# Minibinder variants against a low-complexity protein from Cyanophyceae

The target was a low-complexity protein from Cyanophyceae, or possibly one domain of it.

Target sequence: MSVSKPLLKNGEILELYATGVRDFTGYELYIGGDIYCVSLIPDLSGVKFSGLDLSDSYMENFNLSRANLSRTVFNSVCLDGANLSGANLSGAILVRASLYRVDLTGAALTNANLRSAEIVNSNLTNTNLTGANIECTWLEGNIYQNTIWTDGSIRND

Starting binder: MSPEAQALFDKIYAINAEIREIRDRGRRNGGSSEADLDRFDALLAEKRAARTELRQRHGFPSEQLPA

This is the structural model for those sequences.
């Protein structure tokens, strides 16, 4: 049995963030292309979205640095150009997610599900992928420096 | 640009447009249908093949290719 959460859309999310709210886990979020009419680089650094379902969202160029995105569902999300530096994505579901030109420096992706995701031209310096599922994950042109790989080994290339 | 390379770029653009539509349907419907997810997977495979051909046979570095 589930209870409806209040819905926040696009600019409402940014307005509430501007008032100092960081914990959005009590809301259902709709993030569509209209958010870019409000900001070309939506700044949601430090937000708590943990456990939310943000599947199919338009999150291109978002600043999500140091965000708590643990166990967030990001199926088929577009995160191209996003800043995820220092973000907690532990246990996040990123199946079929698009991650082109993403800053993942210092991010935690421990036990994340990246099946069929695309991680391309992205910075994975100091990123922790321990236990992540990278089955069929497309990896191209990334920076790997002190990256903790899925088996716990250190990758540098 | 050779016509063969241009055709591959056009294919990637068309794939990305179709993926965007699949995302839009998923968002509208509270989730994607099994058919849409199968199509999504097929489109990703076609995009990866086109990107690989552009990199290896036509000399485009990854950062010059569409997302």
């Amino acid at each position: 049995m589930s209870v409806s959460k209040p819905l926040l859309k696009n600019g409402e999310i940014l307005e509430l963030y501007a008032t100092g709210v960081r914990d959005f886990t009590g809301y259902e979020l709709y993030i569509g292309g209209d958010i870019y009419c409000v900001s070309l680089i939506p700044d949601l650094s430090g937000v708590k979205f943990s456990g939310l379902d943000l599947s199919d969202s338009y999150m291109e160029n978002f600043n999500l640095s140091r965000a708590n995105l643990s166990r967030t569902v990001f199926n088929s999300v577009c995160l191209d150009g996003a800043n995820l530096s220092g973000a907690n994505l532990s246990g996040a579901i990123l199946v079929r997610a698009s991650l082109y030109r993403v800053d993942l420096t210092g991010a935690a992706l421990t036990n994340a599900n990246l099946r069929s995701a695309e991680i391309v031209n992205s910075n994975l310096t100091n990123t922790n992928l321990t236990g992540a599922n990278i089955e069929c994950t497309w990896l191209e042109g990334n920076i790997y420096q002190n990256t903790i790989w899925t088996d716990g080994s250190i990758r540098n290339d | 640009m050779s016509p063969e390379a241009q055709a591959l770029f056009d294919k990637i653009y068309a794939i990305n447009a179709e993926i965007r539509e699949i995302r839009d349907r998923g968002r509208r419907n509270g989730g994607s249908s099994e058919a849409d997810l199968d199509r999504f997977d097929a489109l990703l495979a076609e995009k990866r093949a086109a990107r690989t051909e552009l990199r290896q046979r036509h000399g485009f570095p990854s950062e010059q290719l569409p997302a």

All structures and effects on binding described here came from computation, not measurement.

## The helices facing target W138, E140 and Y58

The first variant carried R48H in the binder's second helix, where arginine had rested against target W138 and hydrogen-bonded to the backbone of target S116 and C136. The change greatly strengthened predicted binding over the starting design. H48 kept the W138 contact and formed a hydrogen bond to target E118. Elsewhere, the backbone of binder S62 gained a hydrogen bond to target N121, and binder F40 left target S76. A compact, polar ring probably suited a site flanked by a tryptophan and a carboxylate. This variant became the reference, the best design so far and the basis for the next change.

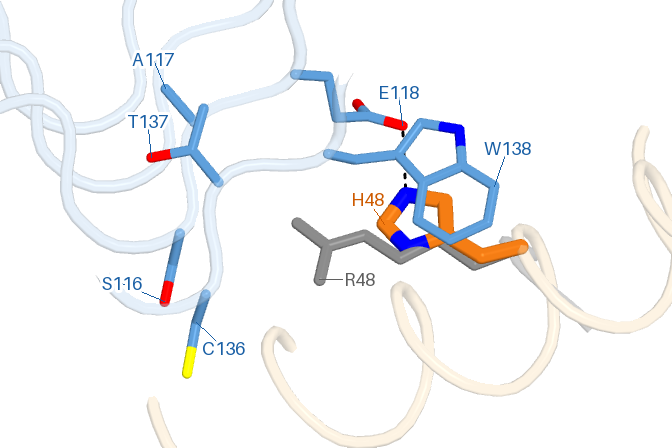
R48H is shown near target S116, E118, C136 and W138, with the old side chain gray, the new one orange and target residues blue. Throughout, dashed lines are the polar contacts of just the one model drawn; the discussion ignores those that don't recur across predictions.

Farther along that helix, R55M replaced an arginine that both lay against target E140 and formed a salt bridge with it. Following this change, the binder was predicted to hold the target more tightly. M55 stayed against E140 without the charge pair, and binder F40 regained target S76. The salt bridge may have been dispensable because binder R51 already paired with E140. R55M was carried forward.

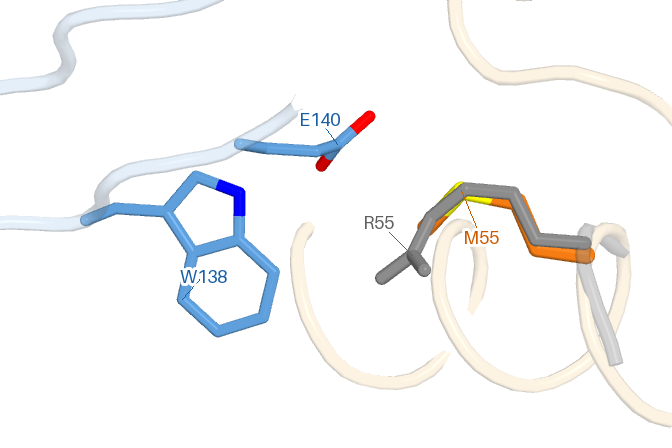
R55M is shown beside target W138 and E140.

In the first helix, R20M replaced an arginine that leaned on target Y58. When assessed, this variant was predicted to bind far less strongly than the reference. M20 still reached Y58, but binder R27 lost its contact with that ring and binder L44 came away from target E118. The arginine may have helped to seat the wider interface, and it was retained.

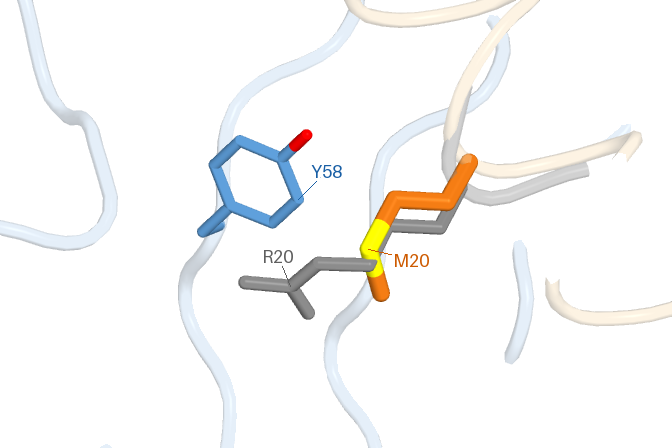
R20M is shown next to target Y58.

A45V enlarged a second-helix alanine that had made no consistent contact with the target. Applied to the reference, it was predicted to benefit binding. V45 reached target W138, while binder R23 gained contact with target D56 and binder K47 hydrogen-bonded to target Y100. The added methyl groups probably covered a part of the tryptophan that alanine could not reach. The reference now carried R48H+R55M+A45V.

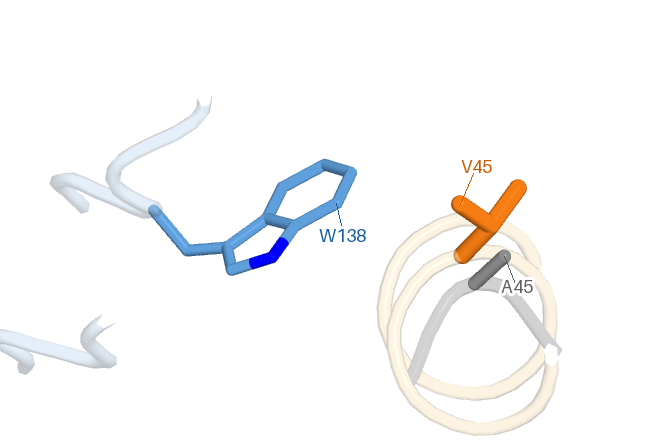
A45V is shown with target W138.

H48R put the starting residue back in place of a histidine that touched target E118 and W138 and hydrogen-bonded to E118. The change hurt predicted binding badly. R48 touched W138 and bonded to the backbone of target C136 instead of to E118, and binder V45 lost W138. This agreed with the first variant and suggested that the longer side chain fitted this site poorly. H48 stayed.

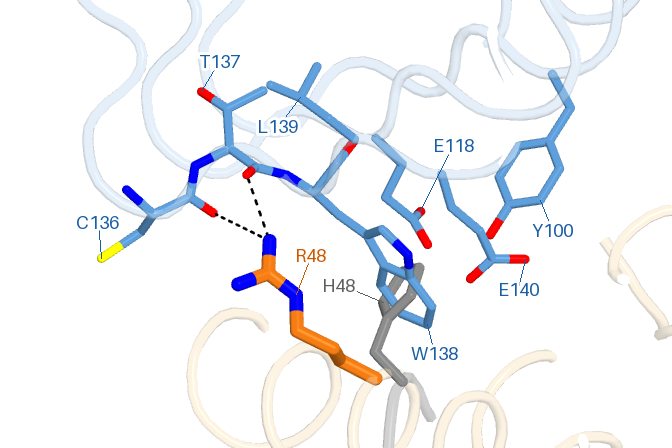
H48R is shown among target residues including E118, C136 and W138.

## The binder's loops and the patch at target R96

S62K altered the binder's C-terminal loop, where serine hydrogen-bonded to target N121 and E140 and sat close against E140. Next to the reference, this variant was predicted to bind far worse and was set aside. It could not be placed reliably on the target, so its contacts were unknown. Although lysine complements glutamate in charge, it was probably too long to replace a closely held hydroxyl.

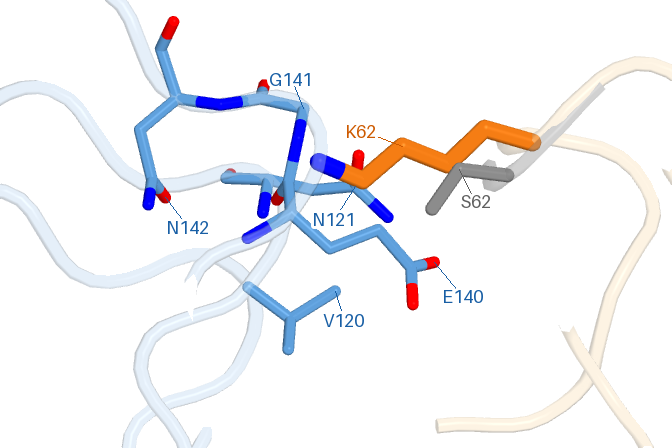
S62K is shown laid onto the earlier design's pose, near target V120, N121 and E140.

L37V shortened a leucine early in the second helix that lay against target R96. It sharply weakened predicted binding, and leucine was kept. V37 only grazed R96, and binder V45 lost target W138. Valine likely lacked the reach to cover the arginine side chain, and its branching near the backbone is also less favorable in a helix.

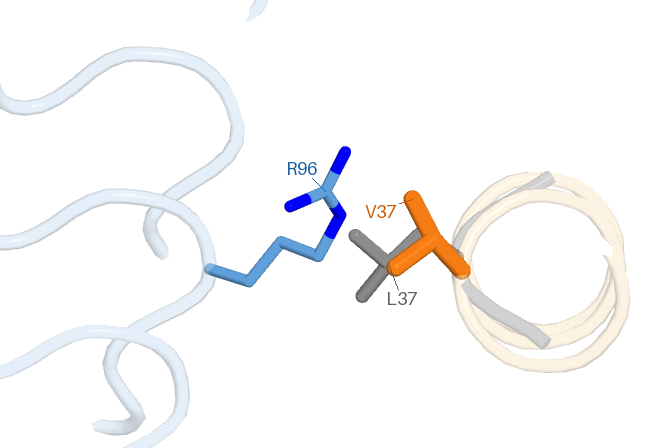
L37V is shown opposite target R96.

S32N changed a serine in the loop between the binder's helices that had only brushed target D56. With this change, the binder was expected to bind less tightly, so the reference stood. N32 made similarly marginal contact with D56, and the contacts did not explain the decline.

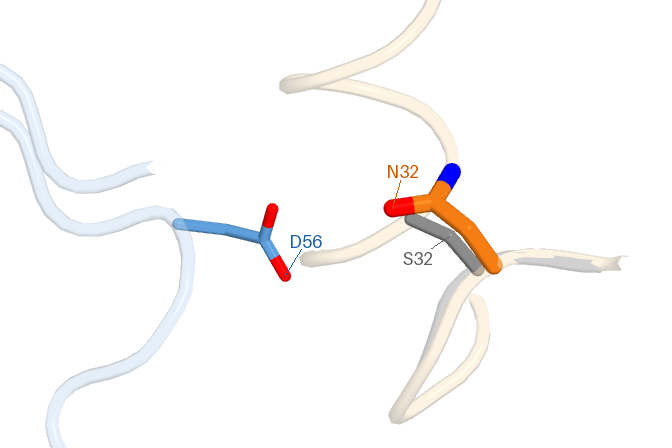
S32N is shown near target D56.

Back in the C-terminal loop, E63L replaced a glutamate that scarcely met target N121. The variant's computed binding was far weaker than that of the reference, and it was dropped. No dependable bound arrangement emerged. So marginal a contact could hardly account for the loss, though the loop may have needed a charged or polar residue here.

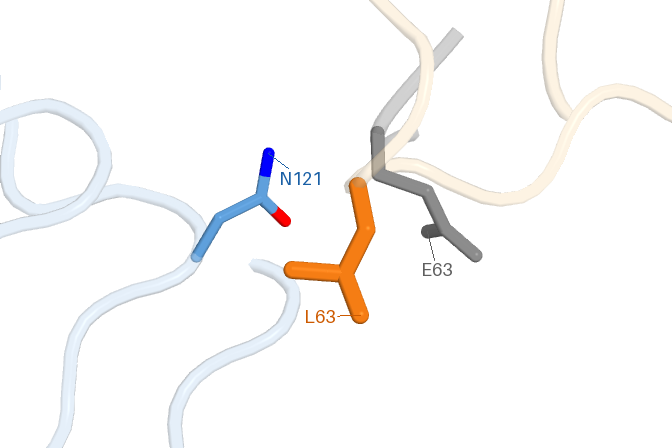
E63L is shown near target N121.

## The middle of the second helix

L44Y introduced an aromatic ring where the binder's leucine rested on target E118. Applied to the reference, it was predicted to be highly detrimental and was not kept. The model gave no trustworthy placement for the binder. Tyrosine was plausibly too bulky for this central position.

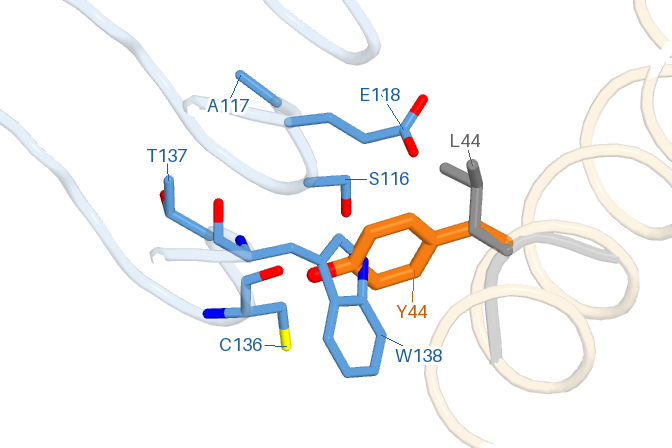
L44Y is shown laid onto the earlier design's pose, with target S116, E118 and W138.

L44Q exchanged the same leucine, and its nonpolar contact with target E118, for a flexible amide. The change severely hurt predicted binding and was discarded. Q44 did hydrogen-bond to E118, but binder R23 lost its packing against target D56 and Y58, touching target C78 instead, and binder V45 left target W138. The new bond apparently did not repay the disturbed packing.

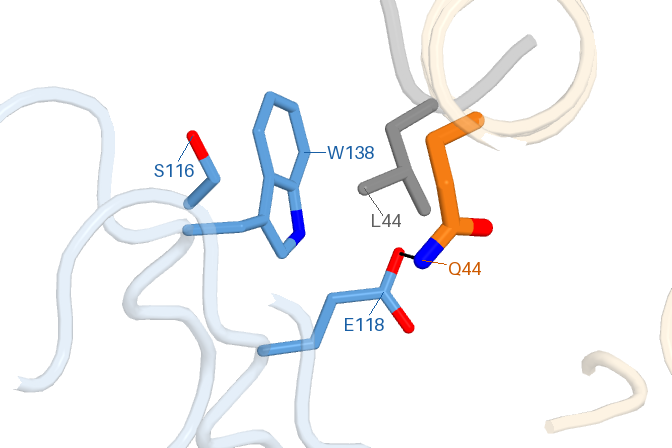
L44Q is shown with target S116, E118 and W138.

L44N put a shorter amide in place of the leucine lying against target E118. Compared with the reference, this variant bound far worse in the prediction, and leucine remained. N44 hardly reached E118. In the binder's first helix, R23 lost target D56, while D24 lost its hydrogen bond to target Y58 and R27 its packing on that ring. Poor filling at position 44 seemed to unsettle distant contacts.

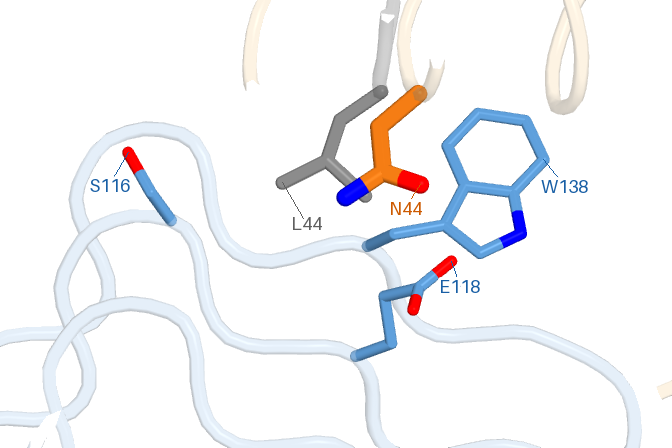
L44N is shown beside target S116, E118 and W138.

L44V kept the side chain facing target E118 nonpolar but made it smaller. It greatly weakened modelled binding and was not adopted. V44 touched both E118 and target W138, yet binder K47 lost its hydrogen bond to target Y100 and binder H48 no longer packed against E118. Taken together, the variants here suggested that leucine's length and shape mattered along with its hydrophobicity.

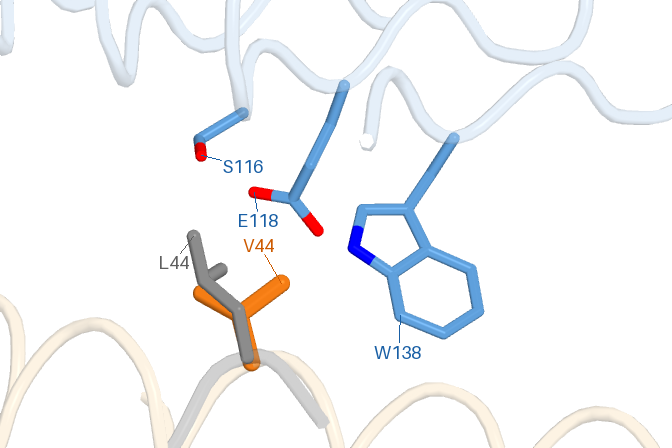
L44V is shown facing target S116, E118 and W138.

One helical turn earlier, D41W replaced an aspartate that formed a salt bridge with target R96. Following this change, the binder was predicted to bind far less tightly, and D41 was retained. The complex was too uncertain for its contacts to be read. Loss of the charge pair, the bulk of tryptophan or both could have been responsible.

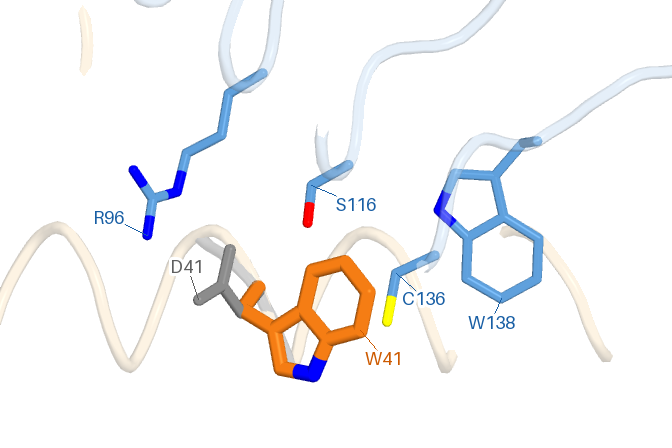
D41W is shown laid onto the earlier design's pose, near target R96, S116, C136 and W138.

## Contacts around target D56, Y58 and E118

R27M replaced a first-helix arginine that lay against target Y30 and Y58 and hydrogen-bonded to the backbone of target D56. On assessment, the variant was predicted to bind far less strongly than the reference, which stayed in place. M27 spread over target Y30, I31, G32, D56 and S57, but lacked the Y58 contact and the backbone bond. Binder V45 also lost target W138, and binder K47 its bond to target Y100. Touching more residues apparently could not replace a guanidinium group, which can both lie against aromatic rings and donate hydrogen bonds.

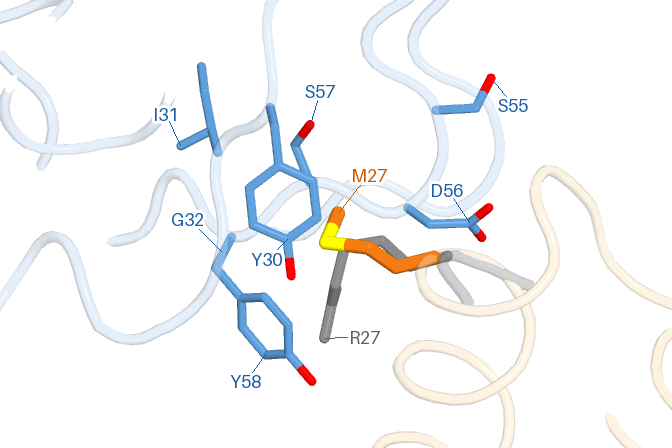
R27M is shown with target residues including Y30, I31, D56 and Y58.

H48L put a purely nonpolar side chain where the binder's histidine touched target W138 and hydrogen-bonded to target E118. In this binder it was predicted to be very damaging, and histidine was kept. No reliable binding mode was found. With both leucine and arginine ranking well below histidine, the site seemed to favor a compact ring able to bond to E118.

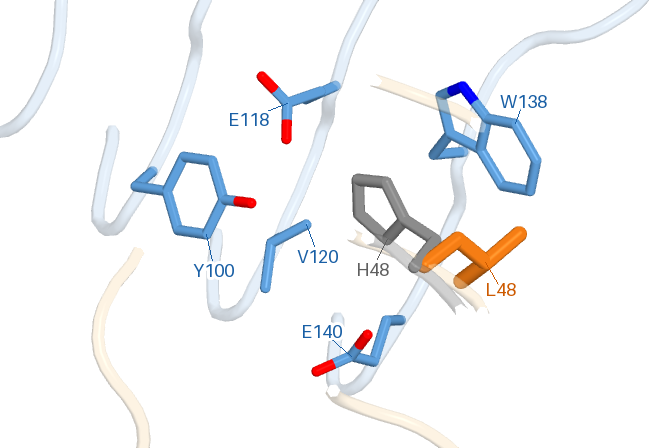
H48L is shown laid onto the earlier design's pose, among target Y100, E118, V120, W138 and E140.

R23M removed a first-helix arginine that contacted target D56 and Y58 and hydrogen-bonded to the backbone of target S76. The change hurt computed binding greatly and was not carried forward. The binder's position on the target was left unresolved. Methionine cannot donate a side-chain hydrogen bond, so the helix may have lost an anchor.

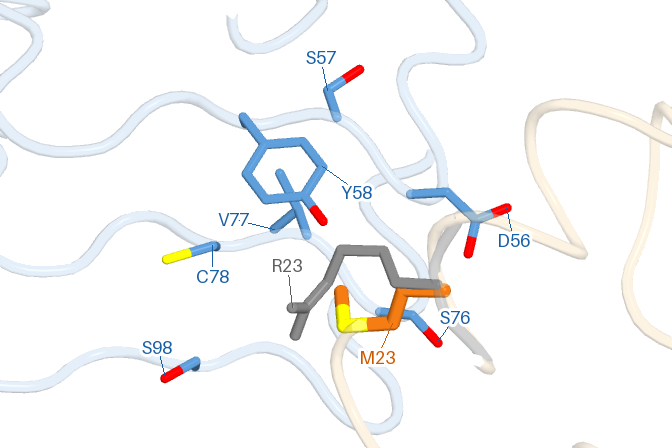
R23M is shown laid onto the earlier design's pose, near target D56, Y58, S76 and C78.

## The edge at target N121 and E140

E63D shortened the binder's loop glutamate, which only skimmed target N121, while preserving its charge. Next to the reference, this variant was predicted to bind about equally well, and E63 was kept. D63 likewise made little contact with N121. Set beside E63L, this suggested that charge or polarity mattered more here than length.

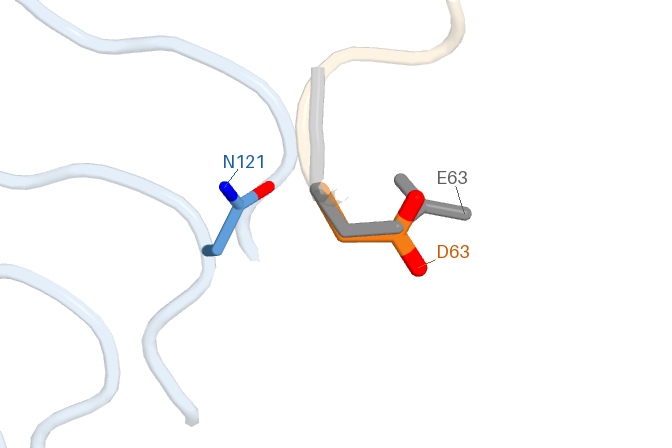
E63D is shown beside target N121.

R51K exchanged one positive residue for another in the second helix, where arginine formed a salt bridge with target E140. It weakened predicted binding by a wide margin and was rejected. K51 hydrogen-bonded to target Y100 instead of pairing with E140, while binder K47 lost its own bond to Y100 and binder V45 lost target W138. Arginine's longer reach and broader charged end were probably needed to engage E140.

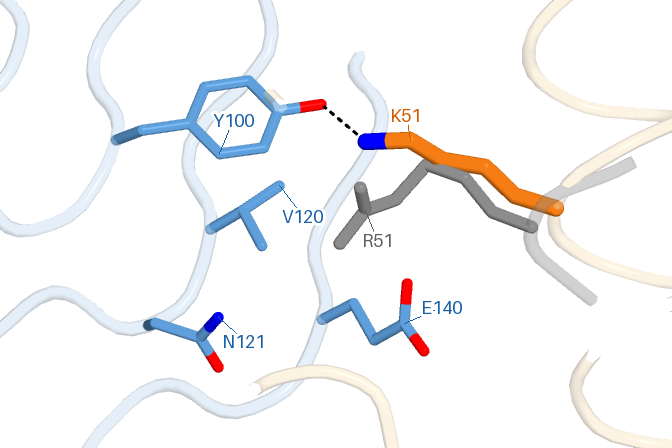
R51K is shown with target Y100, V120, N121 and E140.

## The interface as a whole

The best design in the series carried R48H+R55M+A45V. It ranked far above the starting binder in predicted binding, and its interface was modelled with confidence.

Final binder: MSPEAQALFDKIYAINAEIREIRDRGRRNGGSSEADLDRFDALLVEKHAARTELMQRHGFPSEQLPA

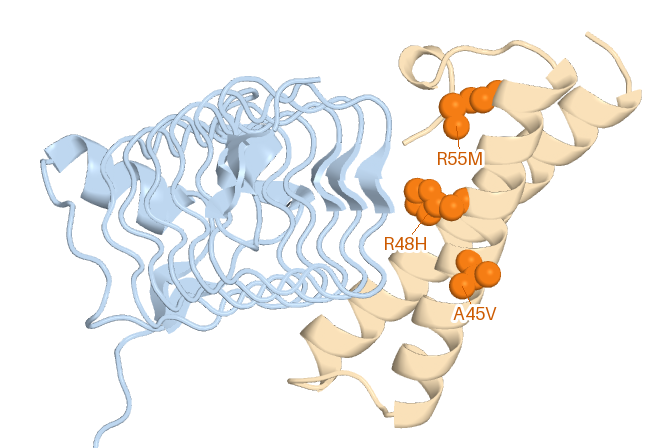
The whole final complex is shown with the target pale blue, the binder pale orange and the side chains that differ from the start as orange spheres.

Around target E118 and W138, the predictions favored closely fitted side chains on the binder's second helix: leucine at 44, valine at 45 and histidine at 48. Target R96 was best met by leucine at binder position 37 and aspartate at 41. At target E140, the preferred binder residues were arginine at 51 for the salt bridge, methionine at 55 for packing and serine at 62 for close hydrogen bonds.

On the first helix, the predictions favored arginines at 23 and 27, which combined packing on target Y58 with hydrogen bonds to the target backbone. Arginine was also preferred at 20, although it was not among the final design's contacts. Binder D24, F40, K47 and A67 touched the target but were never varied, so their importance remained untested. Either acidic residue served at binder position 63.

The predictions argued against methionine in place of those first-helix arginines, bulky replacements at binder positions 41, 44 and 62, shorter side chains at 37 and 44, leucine at 48 or 63 and, less strongly, asparagine at 32. Keeping a charge, as in R51K, or adding a hydrogen bond, as in L44Q, was not enough when the surrounding contacts gave way.